The starting design was a 91-residue minibinder that laid two helices against 1-acyl-sn-glycerol-3-phosphate acyltransferase from Anaerococcus. All structures and outcomes described here were computed, and none was tested by experiment.

Target sequence: MLYRLLQFIATILIGPIFRLRVIGRENIPDDDGYILCANHKSNWDPVFLAIIFSSKIKFMGKKELFENKFLAVFLRSIGVFPIDREGRDLKSLKNSIKLLKDGKVLGIFPEGTRTHNINRKNVKDGVAYIAIKAKKDILPVEIVSTYKPFKKTYIYINEPIDVNKYLNMKSKEAMVKMSDEIFNGIYKKQLG

Starting design: SEEEAERVLKEIFETMRELYKLANEVYEVVDDKDPDAEKFYKLYLKIQIKSIEFIIAGAIGDMKRFEKAKKELLELLEEARKMKEKFKRKQ

Folding the sequences together gives this model.
């Protein structure tokens, strides 16, 4: 599969440029079938995550990227799947839940876009919804980088958020509280 | 041939692994405030460009380009090793 080759090349060529340092690898679940949530400031972020995680991560991509046949084949080969309306439509939600139940790792940036300020309001509830419906844990990851060549980039892998804490709550309450925990997990180091 | 393809893949893998090891070794001894650090960063970018040429030549089966790129890449790696030793002496 093309993914493993690209992962190897990126690890060797790109990883040292950004001097990636990972803290908390022990927090990565032994089994796949979890949601990887990270803060998002740069187009480099999914590349960094693909380098440091051995499991193939399924990322969401805008549906429009898949209109070109060659790009669509490439994106699917590296684990990107098309979504509409930022993944809030029923088809995108159902596909995300299916990927998780099939034991895949789903990569989501819960802020929905590249974000330069730390604010709980930037975190969307859709990730919590997917986690609760799929009954799968969330692994929060914090990326701390200037995104400048040869400056250190720190990637903090924090303790998984246990979905079971939320399964007996009212749905809206569960989504809000899980989203609070997601926010605190993807900004844990930067919030102090 | 299948034997030639396996040799090419093995050489690519081994050379790229050595590049990765060397880069990490330099980072252990380089001082970011050392003006010579910038020289290493420029050299590393040259190494990356040559690495891409090396991999592509192997993938398309252009053995003349492959062997030339390999030789040039190994020379750049040796230059990087000399810079590593220079940084170590400053510690």
């Amino acid at each position: 599969m093309l993914y493993r080759l690209l992962q190897f090349i990126a690890t060797i060529l790109i990883g040292p440029i950004f001097r990636l340092r990972v803290i908390g690898r022990e927090n990565i679940p032994d089994d796949d079938g979890y949601i990887l949530c990270a803060n998002h400031k740069s187009n480099w972020d999914p590349v960094f995550l693909a380098i440091i995680f051995s499991s193939k991560i399924k990322f969401m991509g805008k549906k429009e990227l898949f209109e070109n046949k060659f790009l669509a084949v490439f994106l699917r080969s590296i684990g990107v799947f098309p979504i509409d309306r930022e993944g809030r439509d029923l088809k995108s939600l159902k596909n995300s839940i299916k990927l998780l139940k099939d034991g895949k790792v789903l990569g989501i940036f819960p802020e929905g876009t590249r974000t330069h300020n730390i604010n709980r309001k930037n975190v969307k509830d859709g990730v919590a919804y997917i986690a609760i419906k799929a009954k799968k844990d969330i692994l929060p990851v914090e990326i701390v980088s200037t995104y400048k060549p040869f400056k250190k980039t720190y990637i903090y892998i924090n303790e998984p958020i246990d979905v079971n804490k939320y399964l007996n709550m009212k749905s809206k309450e569960a989504m809000v509280k899980m989203s609070d925990e997601i926010f605190n997990g993807i900004y844990k180091k930067q919030l102090g | 041939s299948e034997e030639e393809a396996e040799r090419v893949l093995k050489e690519i893998f081994e050379t790229m692994r050595e590049l990765y090891k060397l880069a990490n070794e330099v980072y252990e001894v380089v001082d970011d405030k050392d003006p010579d650090a910038e020289k290493f960063y420029k050299l590393y970018l040259k190494i990356q460009i040559k690495s891409i040429e090396f991999i592509i030549a192997g993938a398309i089966g252009d053995m003349k380009r492959f062997e030339k790129a390999k030789k040039e890449l190994l020379e750049l790696l040796e230059e990087a090793r000399k810079m590593k030793e220079k940084f170590k002496r400053k510690q």

The binder's first helix ran along a largely nonpolar helical stretch of the target, from F8 to P16. Its second helix met the same stretch and F150 in a target loop. Between these helices, binder D32 formed a salt bridge with target R19. Each mutant was built on, and compared with, the best design so far, called the incumbent.

## A23G+Y27Q+Y44R

Binder A23, Y27 and Y44 all touched target P16. Both tyrosines also hydrogen-bonded to the target backbone, Y27 at P16 and Y44 at I12. The mutant was predicted to bind more weakly and could not be placed reliably. Losing two aromatic rings may have mattered, but no mutation could be singled out.

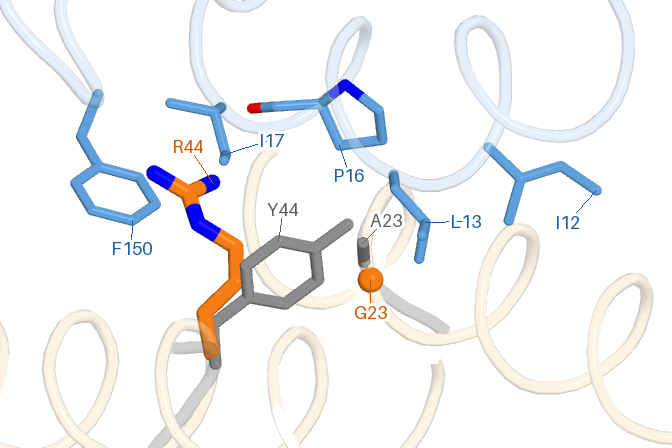
Y44R and A23G overlaid on the incumbent's pose near target I12, P16 and F150, with old side chains gray, new ones orange and target residues blue. In every panel, a dashed line is a polar contact in that particular model; the text counts only contacts that most of the models share.

## E6K+A23V+Y41K

Binder E6 had no lasting target contact, while A23 met target P16 and Y41 met F150. Together, the mutations were predicted to destabilize the complex. No dependable pose emerged, leaving their separate effects unclear.

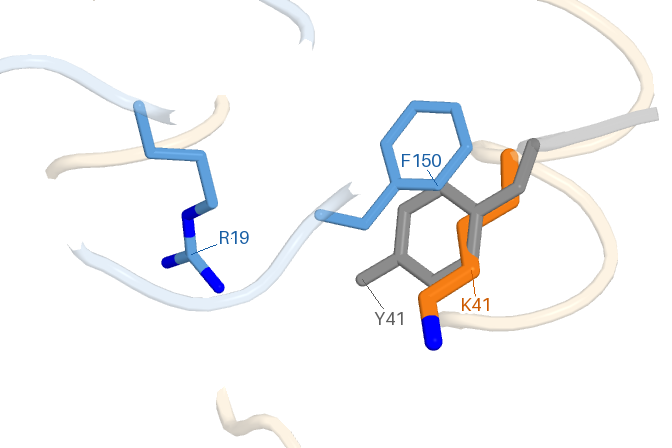
Y41K beside target R19 and F150.

## F13V

On the first helix, binder F13 rested against target F8. Valine was expected to leave affinity about the same. It still touched F8, and binder R17 joined it there, suggesting that this contact did not require an aromatic ring.

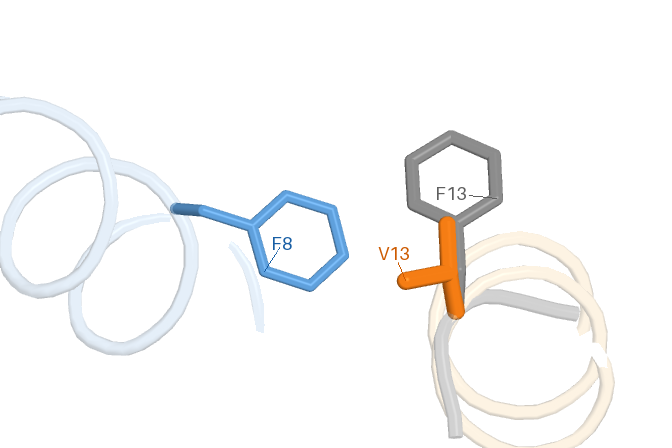
F13V beside target F8.

## A23L

The methyl group of binder A23 lay against target P16. Leucine was predicted to impair binding, and the binder's position became uncertain. Its side chain may have fitted poorly among the neighbors present in this design.

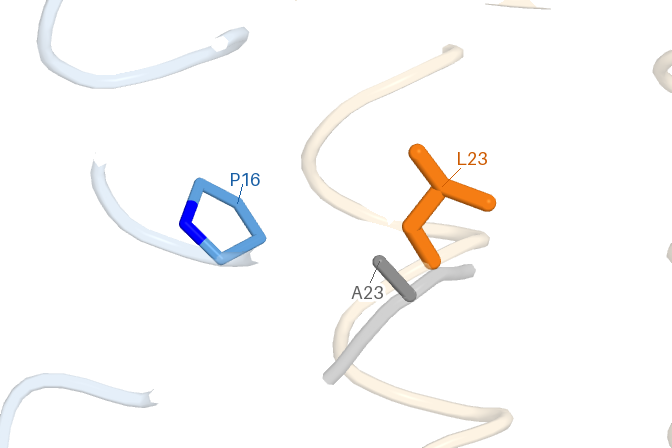
A23L beside target P16.

## F13V+A23E+Y27I

Binder F13 touched target F8, A23 touched P16, and Y27 spanned P16 and R19. By the model, this mutant was less likely to bind, and it had no well-defined pose. A charge beside nonpolar proline and the loss of tyrosine's hydrogen bond were both plausible causes.

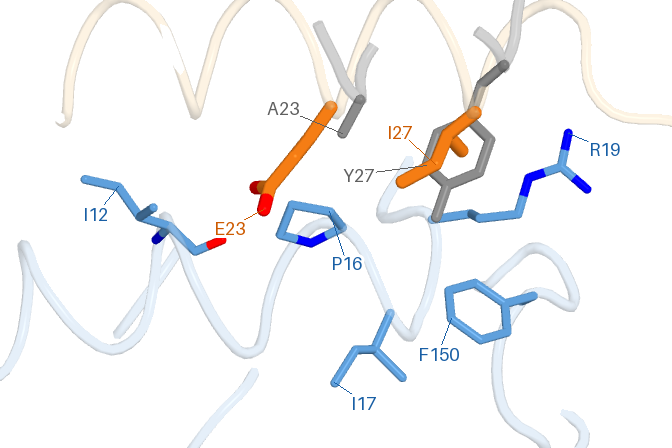
Y27I and A23E near target P16, I17 and R19.

## L45W

Binder L45, on the second helix, touched only target F150. Tryptophan was predicted to stabilize the complex, and the mutant became the incumbent. W45 kept F150 and added target I17 and P149, so its broad ring probably helped by bridging nonpolar surfaces on the helix and loop.

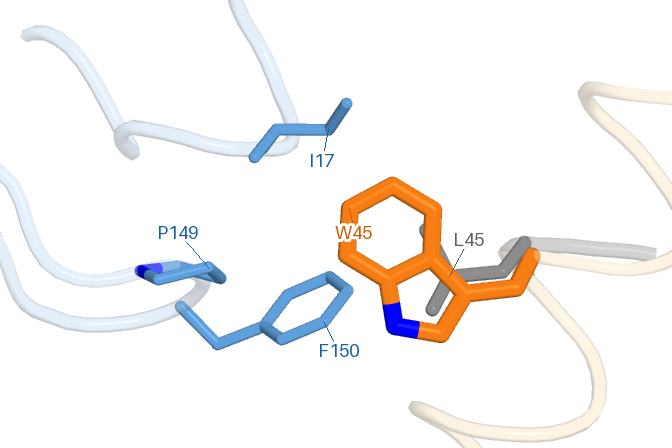
L45W among target I17, P149 and F150.

## F13I+L19Q+Y41E

Binder F13 contacted target F8, L19 grazed I12 and L13, and Y41 leaned on F150. The combination was expected to reduce affinity. Binder I13 lacked a persistent contact, Q19 remained marginal, and E41 still met F150. Glutamate was probably a poor partner for that ring, although its effect was not isolated.

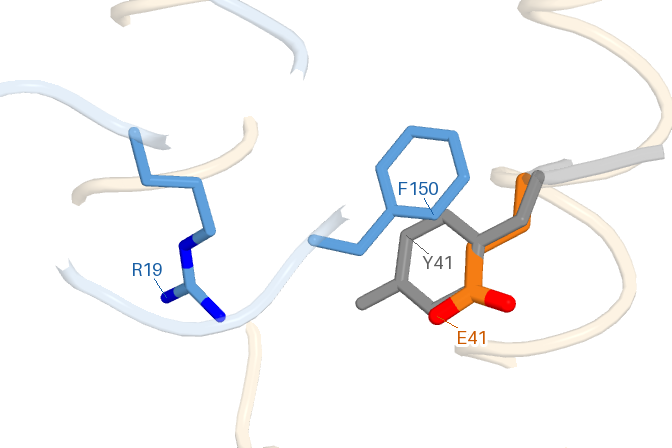
Y41E beside target R19 and F150.

## Y44V

From the second helix, binder Y44 hydrogen-bonded to the backbone of target I12 and L13 and touched P16, I17 and F150. The mutant was predicted to bind far more tightly and was carried forward. V44 retained only F150, but binder Q48 gained a hydrogen bond to the I12 backbone, and binder I52 reached target L13. Despite its many contacts, the bulky tyrosine may have kept its neighbors from settling against the target.

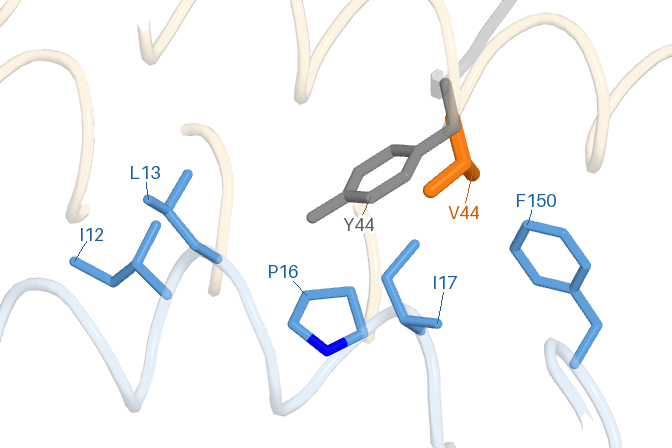
Y44V near target I12, L13, P16, I17 and F150.

## D32L

The binder's loop residue D32 paired with target R19. Leucine was predicted to destabilize the complex severely, and no reliable arrangement remained. The likely cause was the loss of the salt bridge, which a hydrocarbon side chain cannot form.

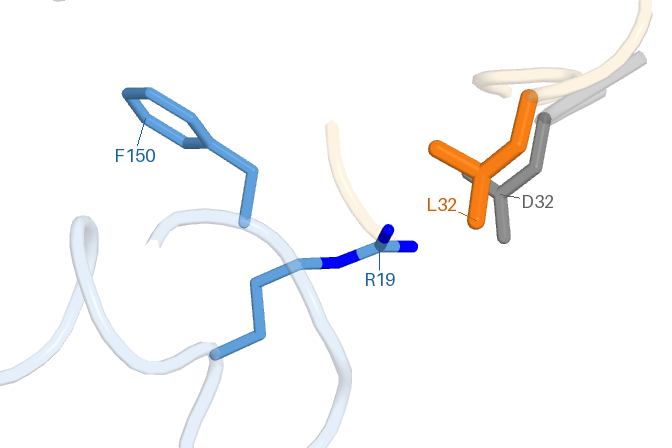
D32L overlaid on the incumbent's pose near target R19 and F150.

## Q48M

Binder Q48 hydrogen-bonded to the backbone of target I12 and L13 while touching L13 and I17. With methionine, the model found binding far less likely and gave no trustworthy pose. Methionine is similar in size but lacks an amide, so it presumably left those backbone groups without a partner.

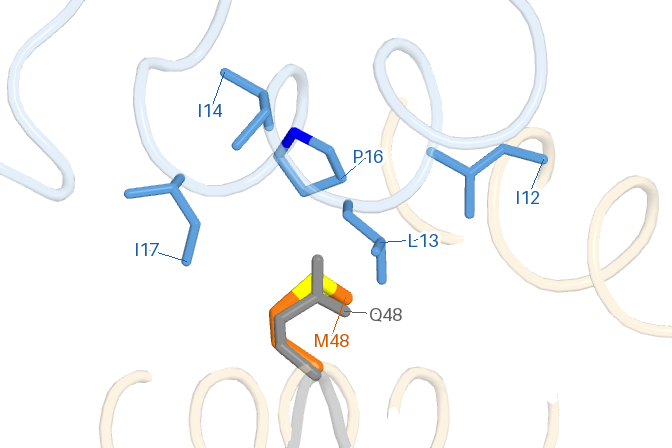
Q48M overlaid on the incumbent's pose near target I12, L13 and I17.

## F13L

In the incumbent, binder F13 reached target L5 and F8. Predicted binding hardly changed with leucine, which was not kept. It touched only F8, while binder R17 gained a contact there, perhaps offsetting the loss of L5.

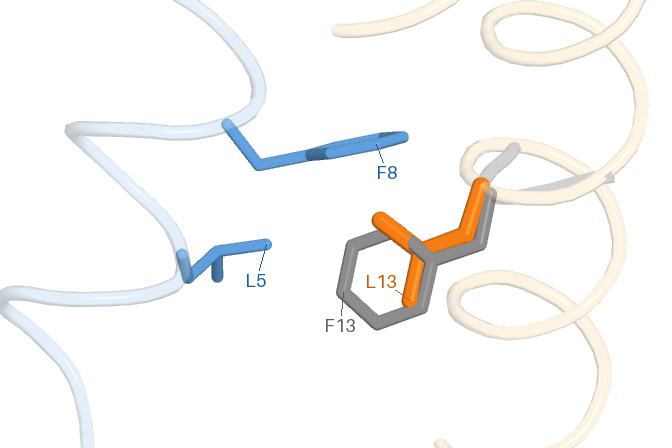
F13L beside target L5 and F8.

## Y41K

The ring of binder Y41 lay against target F150. Lysine was predicted to impair binding. K41 still reached F150, but binder F13 lost target L5. A flexible, charged chain probably matched F150 less well than a ring, and nearby target R19 may have repelled it.

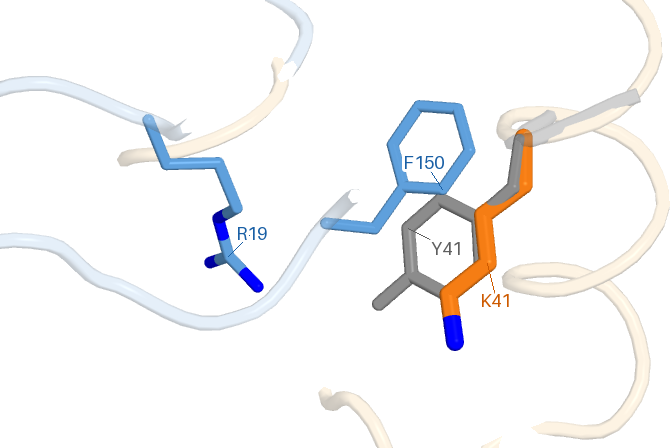
Y41K near target R19 and F150.

## R17A

Binder R17 only brushed target F8 and I12. Alanine was expected to make little difference to affinity, and the incumbent stayed. A17 made the same glancing contacts, consistent with a position at the interface's edge.

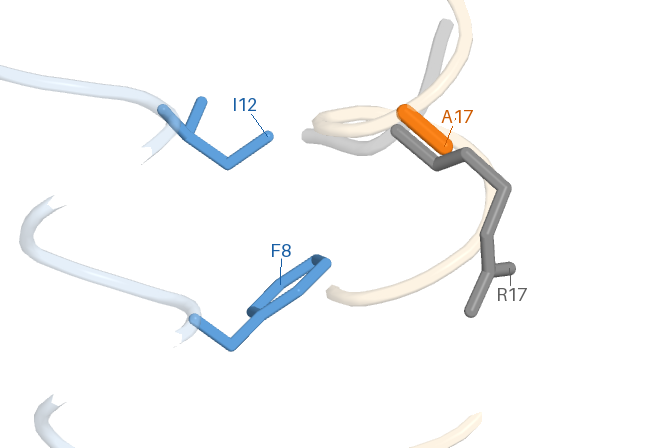
R17A beside target F8 and I12.

## Y27E

Binder Y27 lay across target P16 and R19 and hydrogen-bonded to the P16 backbone. The mutant was predicted to bind much more weakly, with no settled pose. Glutamate might attract arginine, but it probably could replace neither the ring's packing nor the hydroxyl's donation of a hydrogen bond.

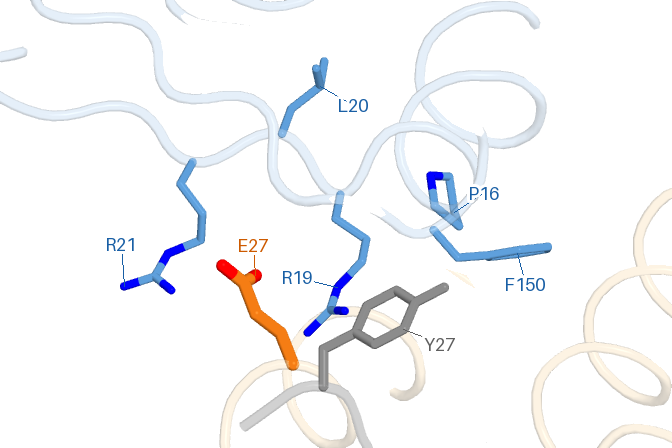
Y27E overlaid on the incumbent's pose near target P16, R19 and R21.

## D32N

This mutation kept the approximate shape of binder D32, the partner of target R19, while removing its charge. It was expected to reduce affinity sharply. N32 made only a faint contact with R19. Taken with D32L, this pointed to the negative charge as the essential feature.

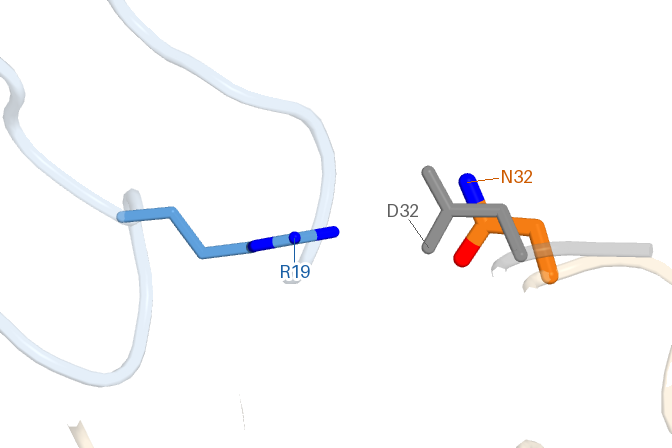
D32N beside target R19.

## F13I+M16L+A23I

Along the first helix, binder F13 touched target L5 and F8, M16 touched F8 and I12, and A23 touched P16. The set was predicted to improve binding, and all three mutations were kept. Binder I13 retained F8, L16 and I23 preserved their predecessors' contacts, and R17 gained F8. These similar contacts did not explain the gain or identify its source. The contrast with A23L could reflect isoleucine's shape, room left by Y44V, or the accompanying mutations.

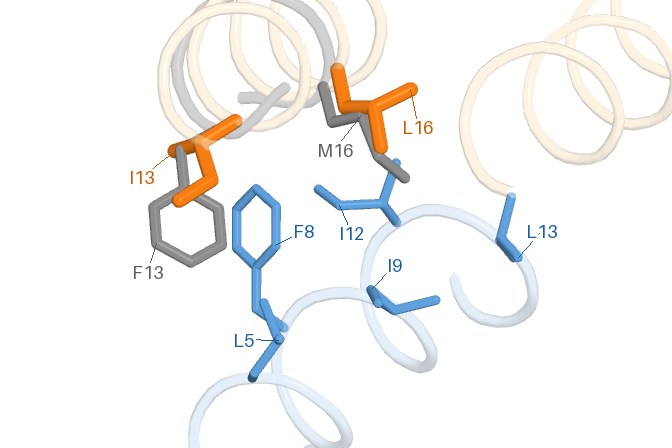
M16L and F13I near target L5, F8 and I12.

## Y41F

Binder Y41 now hydrogen-bonded to target R19 as well as touching F150. Phenylalanine left the predicted stability of the complex about the same, so tyrosine stayed. F41 lost the hydrogen bond but kept F150, suggesting that the ring mattered more than the hydroxyl.

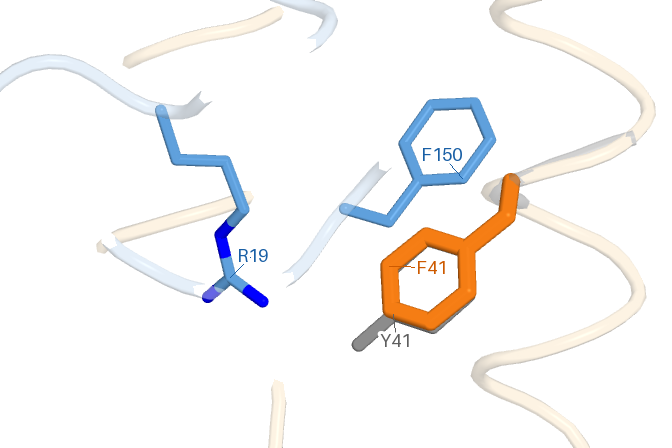
Y41F beside target R19 and F150.

## R17K

Binder R17 rested on target F8. The lysine mutant was predicted to bind about as tightly and was not adopted. K17 preserved the contact, probably because both side chains offer a stretch of hydrocarbon.

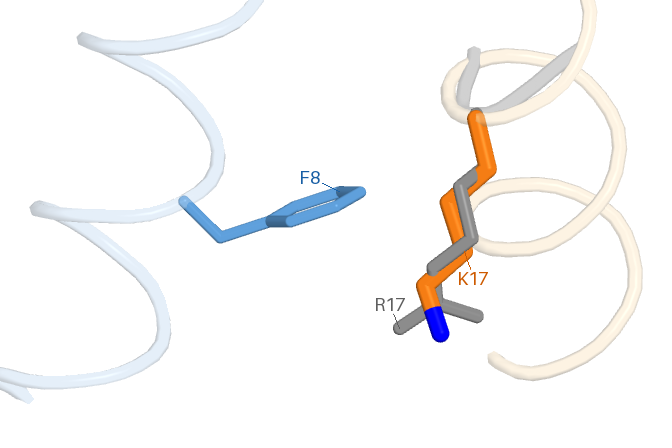
R17K beside target F8.

## The final design

The best design carried F13I+M16L+A23I+Y44V+L45W. It had a confidently modelled interface and was predicted to bind far more tightly than the start.

Final sequence: SEEEAERVLKEIIETLRELYKLINEVYEVVDDKDPDAEKFYKLVWKIQIKSIEFIIAGAIGDMKRFEKAKKELLELLEEARKMKEKFKRKQ

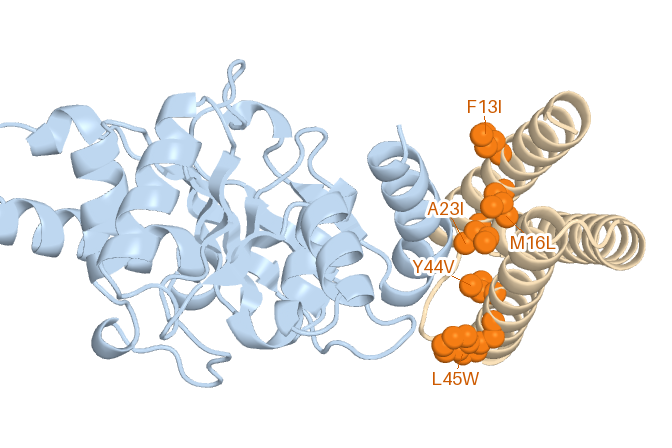
The final complex, with the target pale blue, the binder pale orange and side chains that differ from the start as orange spheres.

The predictions favored a nonpolar binder face with a few precise polar contacts: a negative charge at D32 for target R19, the amide of Q48 for the backbone of target I12 and L13, and Y27 for the backbone of target P16. Around target F150, they favored an aromatic ring at binder position 41, compact valine at 44 and broad tryptophan at 45.

Along the target helix, aliphatic residues at binder positions 13, 16 and 23 were favored as a set, although leucine at 23 fared poorly in the starting design. Positions 13 and 17 tolerated substitution, while binder Y20, which covered target T11, I12 and P16, was never varied. The predictions argued against neutralizing D32, removing the hydrogen-bond donors at 27 and 48, placing a charge at 41, or keeping a bulky tyrosine at 44.